User: A phenylalanine follows a histidine-rich stretch in one loop of this target, Cupin 2, conserved barrel domain protein. How does a nanobody engage the site around it?

The target sequence, possibly a single domain: MEREEFTQILAREGFKEVVTVTREPDGFLDAHTHPFEAKALILRGELQIKTGSAEQTYQAGQVFHLFADEPHSETYGPEGVAYLVGRK

The starting nanobody: QVQLQESGGGLVQAGGSLRLSCAASGRTSSFKDMGWFRQAPGKEREFVATIRLSGGTPYYTDSVKGRFTISRDNAKNTVYLQMNSLKPDDTAVYYCAANIDGVIDPSSLYNYHYWGQGTQVTVSS

Predicted starting complex, target first:
């Protein structure tokens, strides 16, 4: 999916906070929850997300979606990751 | 795994004081800021205060300036919220939160990735 198409989707779905996030090579966020929904397009690098029932790796052009209060952890690839994320 | 544990909530009369604590455990060395948000029934969660763990001036929402003080104890991996001159409007669940990026907008809950379970503060008239 291209960046412009993704930003139009975020607008139509009511995502108000749209920012680019960059994470360090081989970094991680331990298991956590947050009170907001997130939808993101990977711009470069790699991100693995583990949820209670699933584990999935995302690369450039792929989209991930996390609901509010959904428990998850994040692991970043050897070149880190950059993604464009909407939050609501 | 990382955990944030709030404590110190309770029932207090207007004009009274409470001190909240948030103990962080697990892999916390990446934390840049820690702070407090609160949520009253039927309302959105709102920013209260934040402190940079490396040092600097804390930031407060306008309605608590001069009444609330955020502080930290590095030896205990704990932040505190001293709440003085409490008003009924301060009644809420208070949540501890942390980020790893440093805050550009400390009032945005979207900049905080780790959250505690919350502690109830009730201020009676």
């Amino acid at each position: 999916m291209e960046r412009e198409e993704f930003t139009q989707i975020l607008a139509r779905e009511g995502f108000k906070e749209v920012v680019t996030v960059t994470r360090e090579p081989d970094g991680f966020l331990d298991a956590h929850t947050h009170p907001f929904e997130a939808k993101a397009l990977i711009l470069r690098g790699e991100l693995q997300i583990k949820t209670g029932s699933a584990e999935q790796t995302y690369q450039a052009g792929q989209v991930f979606h996390l609901f509010a209060d959904e428990p998850h952890s994040e692991t970043y690839g050897p070149e880190g990751v950059a993604y464009l994320v909407g939050r609501k | 795994q990382v955990q944030l544990q709030e404590s110190g909530g309770g029932l207090v009369q207007a004009g009274g004081s409470l001190r909240l604590s948030c103990a962080a455990s697990g892999r916390t060395s990446s934390f840049k800021d820690m702070g407090w948000f609160r949520q009253a029934p039927g309302k959105e969660r709102e920013f209260v205060a934040t402190i940079r763990l490396s040092g600097g001036t804390p930031y407060y929402t306008d309605s608590v300036k001069g009444r609330f003080t955020i502080s930290r104890d590095n030896a205990k991996n704990t932040v505190y919220l001293q709440m003085n001159s409490l008003k009924p409007d301060d009644t809420a669940v208070y949540y501890c939160a942390a980020n790893i990026d440093g805050v550009i907008d400390p009032s945005s809950l979207y900049n905080y990735h780790y959250w505690g379970q919350g502690t109830q503060v009730t201020v009676s008239s």

Expert: That residue is the target's Phe36, numbering sequentially along each chain rather than by an antibody scheme. The site combines the loop from Phe28 to Phe36 with strand residues Glu17, Arg23, Arg87 and Lys88. The nanobody engages it mostly through CDR3, including a salt bridge from its Asp101 to the target's Arg23, with help from CDR1 and the framework. All structures and binding outcomes here are computational estimates, and none has been measured.

User: Taking that nanobody as the working design, what do Ser108→Thr and Tyr114→Phe in CDR3 do?

Expert: The pair is predicted to be tolerated. Position 108 only grazes the target's Glu17 either way. Tyr114 rests against the target's Leu29, Asp30 and His32 and hydrogen-bonds to the Asp30 backbone. Phenylalanine, lacking the hydroxyl, keeps Leu29 and His32 but loses Asp30. With no gain, the working design stays.

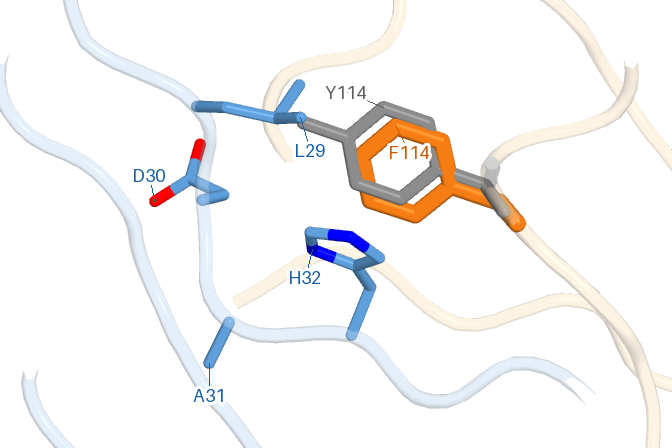
Tyr114→Phe near target Leu29, Asp30 and His32, with the old side chain gray, the new one orange and target residues blue. In every panel, a dashed line is a polar contact in that particular model; the discussion ignores those that don't recur across predictions.

User: And Tyr114→Phe alone?

Expert: The predicted effect is again neutral, so tyrosine stays. The hydrogen bond goes, while the binder's Arg27 picks up packing against the target's Asp30. The ring seems to matter more than its hydroxyl.

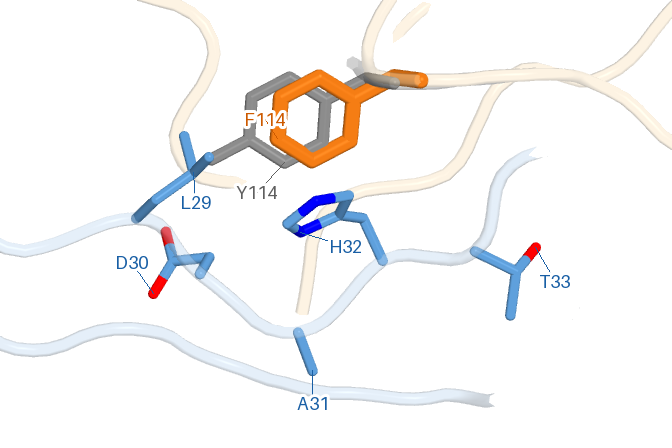
Tyr114→Phe beside target Leu29, Asp30 and His32.

User: What about Arg27→Lys in CDR1 with Asn111→His in CDR3?

Expert: This variant underperforms in silico and is dropped. Arg27 lies against the target's Phe28 and forms a salt bridge with Asp30, while Asn111 brushes Arg87. Lysine keeps the charge but lacks arginine's flat guanidinium group. No reliable pose emerges, so neither change can be singled out.

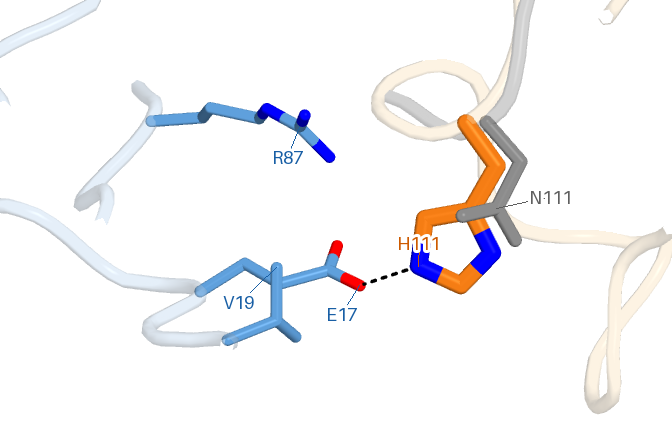
Asn111→His near target Glu17, Val19 and Arg87.

User: How do Ile100→Met, Tyr110→Lys and Tyr114→Phe fare together?

Expert: They are predicted to be severely damaging, and the complex cannot be modelled with confidence. In the working design, Ile100 contacts the target's Arg23 and Leu29. Tyr110 nestles among the target's Glu17, Phe36, Arg87 and Lys88, with a backbone hydrogen bond to Arg87. Lysine would replace that ring with a positive charge near two others, a plausible cause, though methionine may contribute.

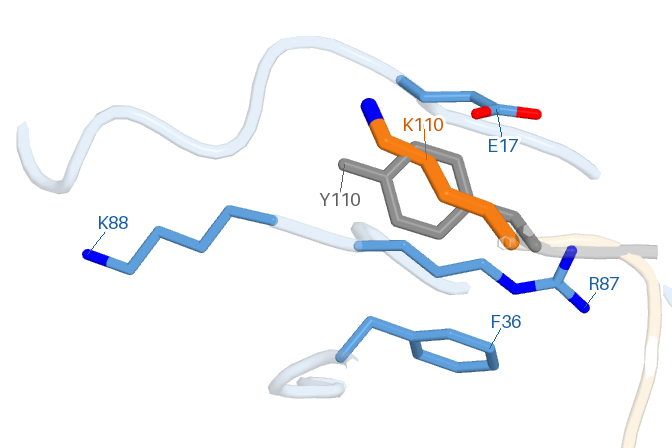
Tyr110→Lys among target Glu17, Phe36, Arg87 and Lys88.

User: What happens with Ile100→Leu, Leu109→Pro and Tyr110→Asp?

Expert: The predicted effect is strongly negative, again without a dependable pose. The binder's Leu109 normally leans on the target's Phe36. Proline could distort CDR3 there, and aspartate offers little to replace the ring at 110, though the three effects cannot be separated. Both triple variants are set aside.

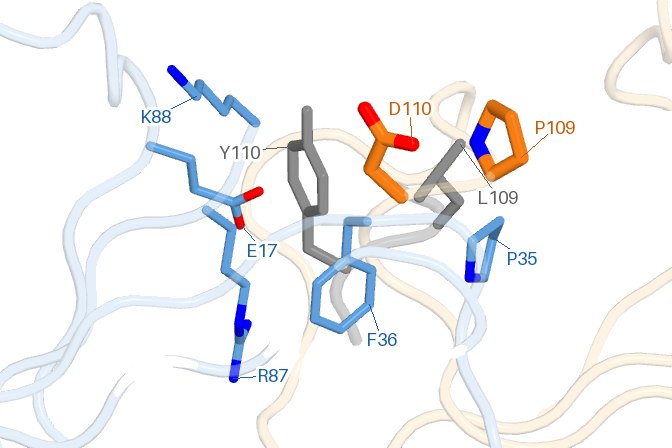
Tyr110→Asp and Leu109→Pro near target Glu17, Phe36, Arg87 and Lys88.

User: What does Arg27→Phe do?

Expert: It is predicted to be tolerated, and the working design is unchanged. The ring still meets the target's Phe28, but the Asp30 salt bridge disappears. Elsewhere, the binder's Val2 gains a backbone hydrogen bond to Asp30, and its His113 reaches the target's Leu29. These may compensate, so the charge at 27 looks dispensable.

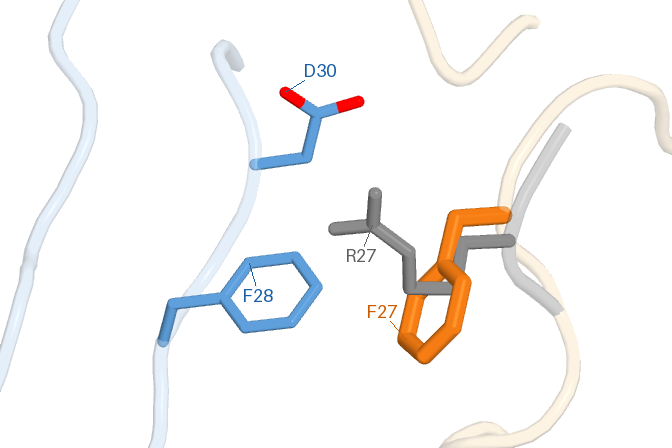
Arg27→Phe beside target Phe28 and Asp30.

User: How about Ile100→Val, Tyr110→Phe and His113→Asn, all in CDR3?

Expert: The combination outperforms in silico and becomes the working design. Val100 keeps the target's Leu29 but no longer reaches Arg23. Phe110 retains all of tyrosine's contacts, so the hydroxyl appears unnecessary. Asn113 trades histidine's hydrogen bond to Arg23 for packing against Leu29. Smaller residues may fit better around that leucine, but this round cannot apportion the credit.

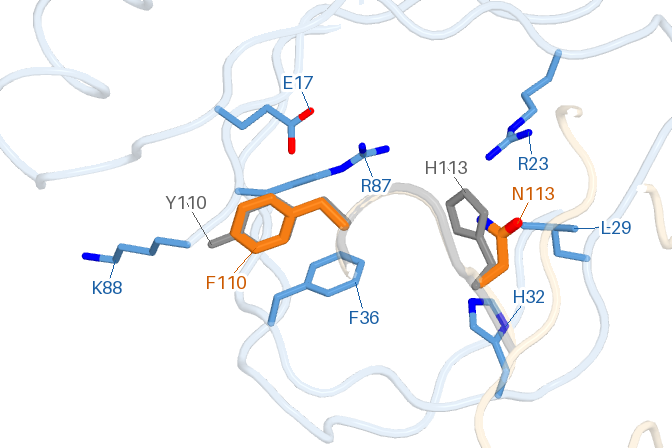
Tyr110→Phe and His113→Asn with target Arg23, Leu29, Phe36 and Arg87.

User: On that background, what about Gly102→Asn with Tyr114→Phe?

Expert: The prediction shows no real difference, and neither is kept. Position 102, in CDR3, makes no lasting contact with either residue. Phe114 once more holds the target's Leu29 and His32 while letting go of Asp30.

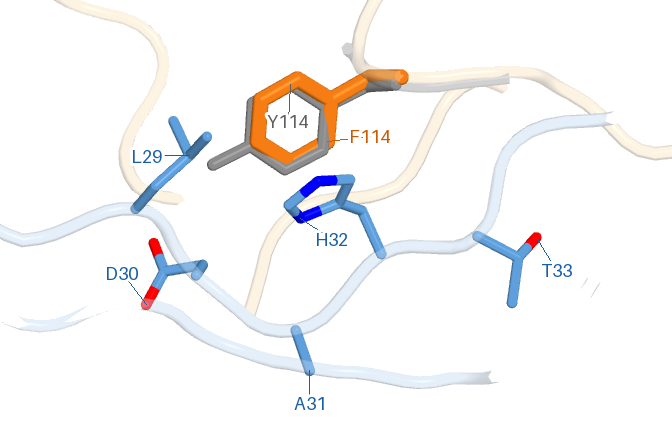
Tyr114→Phe next to target Leu29, Asp30 and His32.

User: And Leu109→Arg with Phe110→Tyr?

Expert: These are predicted to be damaging and are discarded. Arg109 scarcely reaches the target's Phe36, where leucine packed against it, while Tyr110 makes the same contacts as phenylalanine. Lost hydrophobic packing at 109 is the likelier explanation, though the restored hydroxyl is not ruled out.

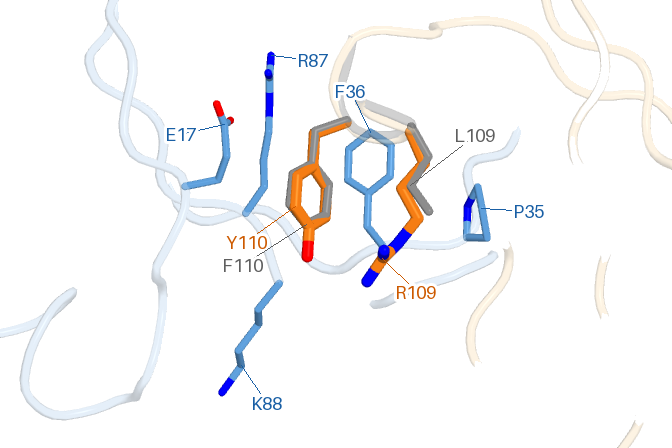
Phe110→Tyr and Leu109→Arg around target Phe36, Arg87 and Lys88.

User: What comes of Arg27→Asn with Asn111→His?

Expert: The predicted effect is negative, so both are dropped. In the working design, Arg27 packs against the target's Phe28, hydrogen-bonds to its backbone and pairs with Asp30. The shorter asparagine only skims those residues. His111 loses the faint contacts Asn111 had with the target's Glu17 and Arg87. Histidine at 111 features in both unfavorable rounds involving position 27, so it may share the blame.

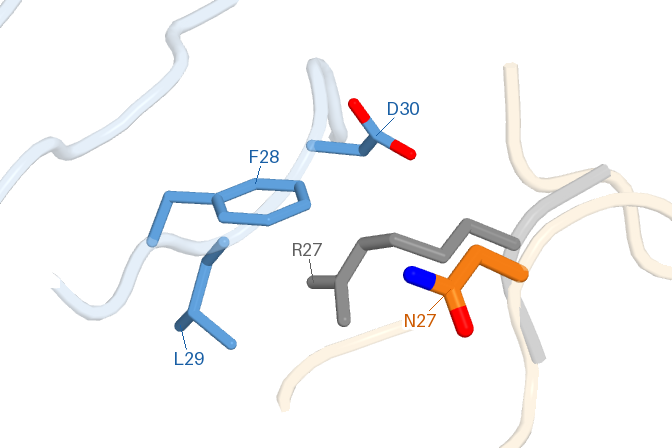
Arg27→Asn near target Phe28, Leu29 and Asp30.

User: What if the changes are Phe110→His and Tyr114→His?

Expert: The variant underperforms badly in silico, with no trustworthy pose, and is not kept. Histidine is aromatic, but smaller and more polar. It may be a poor substitute against the target's Phe36 at position 110, against Leu29 and His32 at 114, or both.

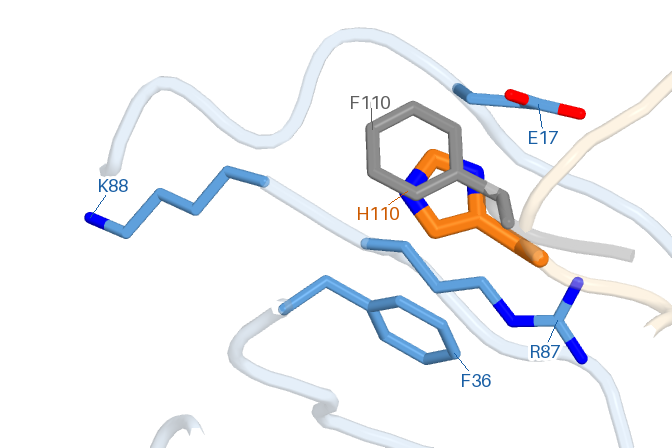
Phe110→His among target Glu17, Phe36, Arg87 and Lys88.

User: What about Asn99→Ser, Leu109→Glu and Phe110→Ser in CDR3?

Expert: This set is predicted to be highly damaging and is rejected. Its placement on the target is uncertain. Asn99 has no steady contact to lose, whereas the other changes strip away both hydrophobic side chains covering the target's Phe36, which probably explains the drop.

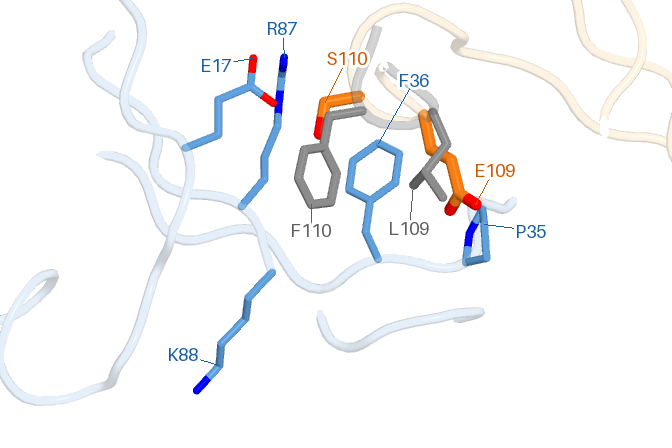
Phe110→Ser and Leu109→Glu near target Phe36 and Arg87, with the variant laid onto the earlier design's pose.

User: What does reverting with Asn113→His do?

Expert: It underperforms in silico, so asparagine stays. Histidine regains its hydrogen bond to the target's Arg23 and still touches Leu29, so the contacts do not explain the loss. The result does suggest that Asn113 contributed to the earlier gain, and that an extra hydrogen bond need not help.

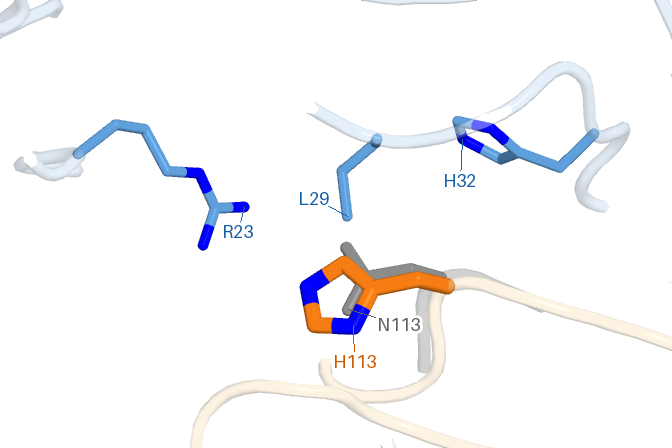
Asn113→His beside target Arg23, Leu29 and His32.

User: And Val100→Ala?

Expert: The predicted effect is negative, and valine remains. Valine sits against the target's Leu29, while alanine hardly reaches it. A lone methyl group seems too small to maintain that hydrophobic contact.

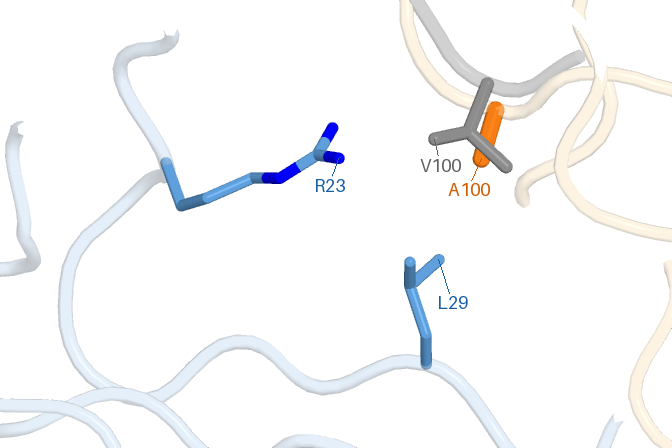
Val100→Ala near target Arg23 and Leu29.

User: How do Arg27→Ser and Val100→Trp fare?

Expert: Together they are predicted to be very damaging, leaving no credible pose, and neither is adopted. Serine is probably too short for arginine's contacts with the target's Phe28 and Asp30, and tryptophan may crowd the space beside Leu29. Either could be responsible.

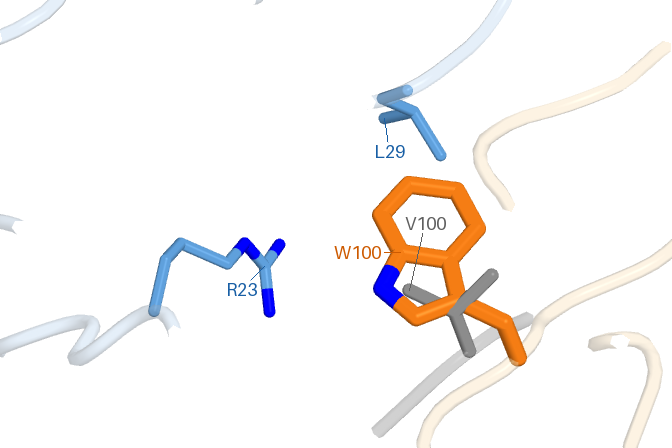
Val100→Trp next to target Arg23 and Leu29.

User: What about Tyr114→Glu alone?

Expert: It underperforms by a wide margin in silico, so tyrosine stays. No pose is reliable, but glutamate would remove the ring lying against the target's Leu29 and His32 and bring a negative charge near Asp30. Since phenylalanine is tolerated, the missing hydroxyl is unlikely to be the cause.

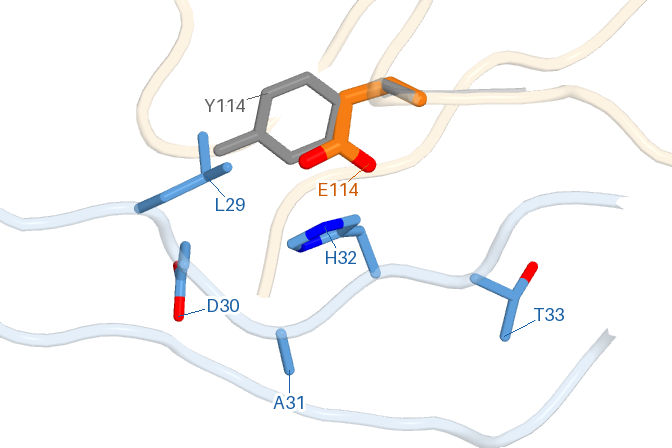
Tyr114→Glu beside target Leu29, Asp30 and His32.

User: What happens with Leu109→Ile, Asn111→Asp and Tyr114→Leu?

Expert: The predicted effect is negative, and the working design stands. Isoleucine, branched closer to the backbone, only grazes the target's Phe36. Asp111 puts a negative charge near the target's Glu17. Leu114 keeps Leu29 and His32 but loses Asp30, as phenylalanine did without penalty. That points toward the first two changes, although losing the ring could also matter.

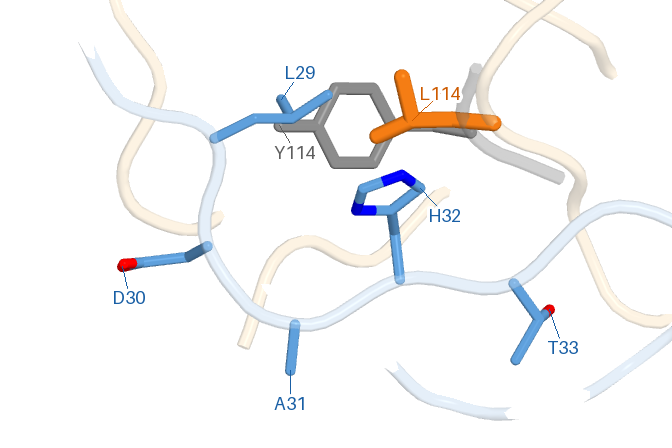
Tyr114→Leu near target Leu29, Asp30 and His32.

User: What about Ser30→His in CDR1 with Gly102→Asn?

Expert: The pair is predicted to be advantageous and joins the working design. The binder's Ser30 had no steady contact, whereas His30 lightly touches the target's Leu29 and Asp30. Asn102 still makes none. Its earlier neutral showing alongside Tyr114→Phe hints that histidine matters more, but neither change is isolated, and such light contacts explain little.

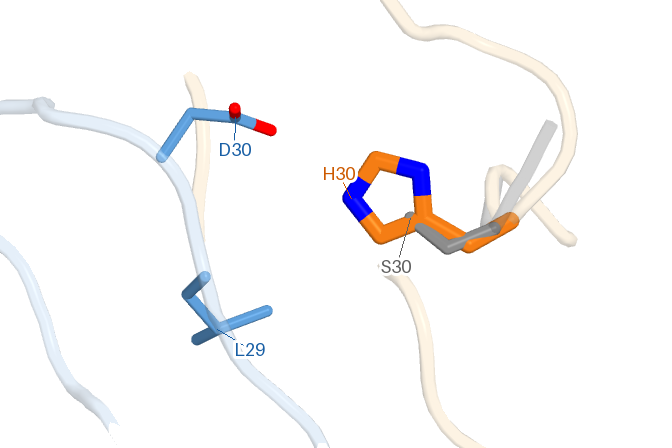
Ser30→His beside target Leu29 and Asp30.

User: And Asn99→Ser by itself?

Expert: It outperforms in silico and is carried forward. Neither residue makes steady contact with the target, so any benefit is presumably indirect, perhaps through the shape of CDR3. This also supports blaming positions 109 and 110 for the earlier loss that included this change.

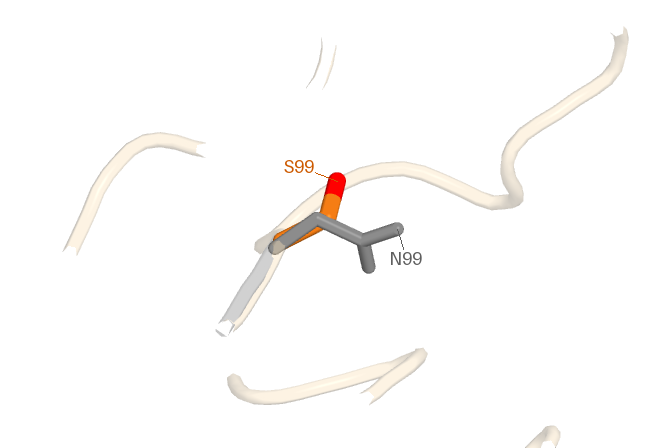
Asn99→Ser, with no target residue close enough to be drawn.

User: Which design is best overall?

Expert: The one from that round, carrying Ser30→His, Asn99→Ser, Ile100→Val, Gly102→Asn, Tyr110→Phe and His113→Asn. It far outperforms the starting nanobody in silico, though its predicted interface is only moderately confident.

Its sequence: QVQLQESGGGLVQAGGSLRLSCAASGRTSHFKDMGWFRQAPGKEREFVATIRLSGGTPYYTDSVKGRFTISRDNAKNTVYLQMNSLKPDDTAVYYCAASVDNVIDPSSLFNYNYWGQGTQVTVSS

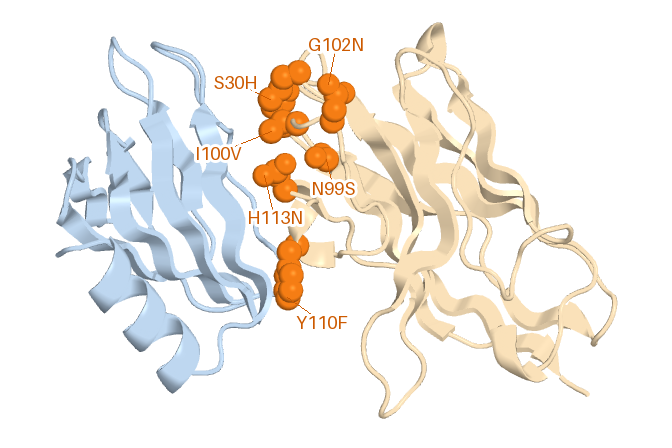
The whole final complex, with the target pale blue, the binder pale orange and side chains that differ from the start as orange spheres.

User: So what does this target want from a binder?

Expert: The predictions favor hydrophobic cover over two patches. Around the target's Phe36, they favor leucine at binder position 109 and phenylalanine or tyrosine at 110, which also contacts Glu17, Arg87 and Lys88. Along the target's Leu29 to His32, they favor a modest hydrophobic residue such as valine at 100 and tyrosine or phenylalanine at 114. Position 27 suits a side chain large enough to reach the target's Phe28, either arginine or phenylalanine.

Asparagine is preferred over histidine at 113 and serine over asparagine at 99, while His30 and Asn102 are supported only as a pair. The final model also has binder Asp101 paired with target Arg23, and binder Ser108 hydrogen-bonded to target Glu17. Framework Val2 meets the target's Asp30, Arg45 its Pro35, and Trp115 its His34 and Pro35. Of these supporting positions, only 108 is ever varied.

The predictions disfavor alanine at 100 and glutamate at 114 most directly. From combined changes, they also argue against charged or polar replacements at 109 and 110, tryptophan at 100, short side chains at 27, and histidine or aspartate at 111.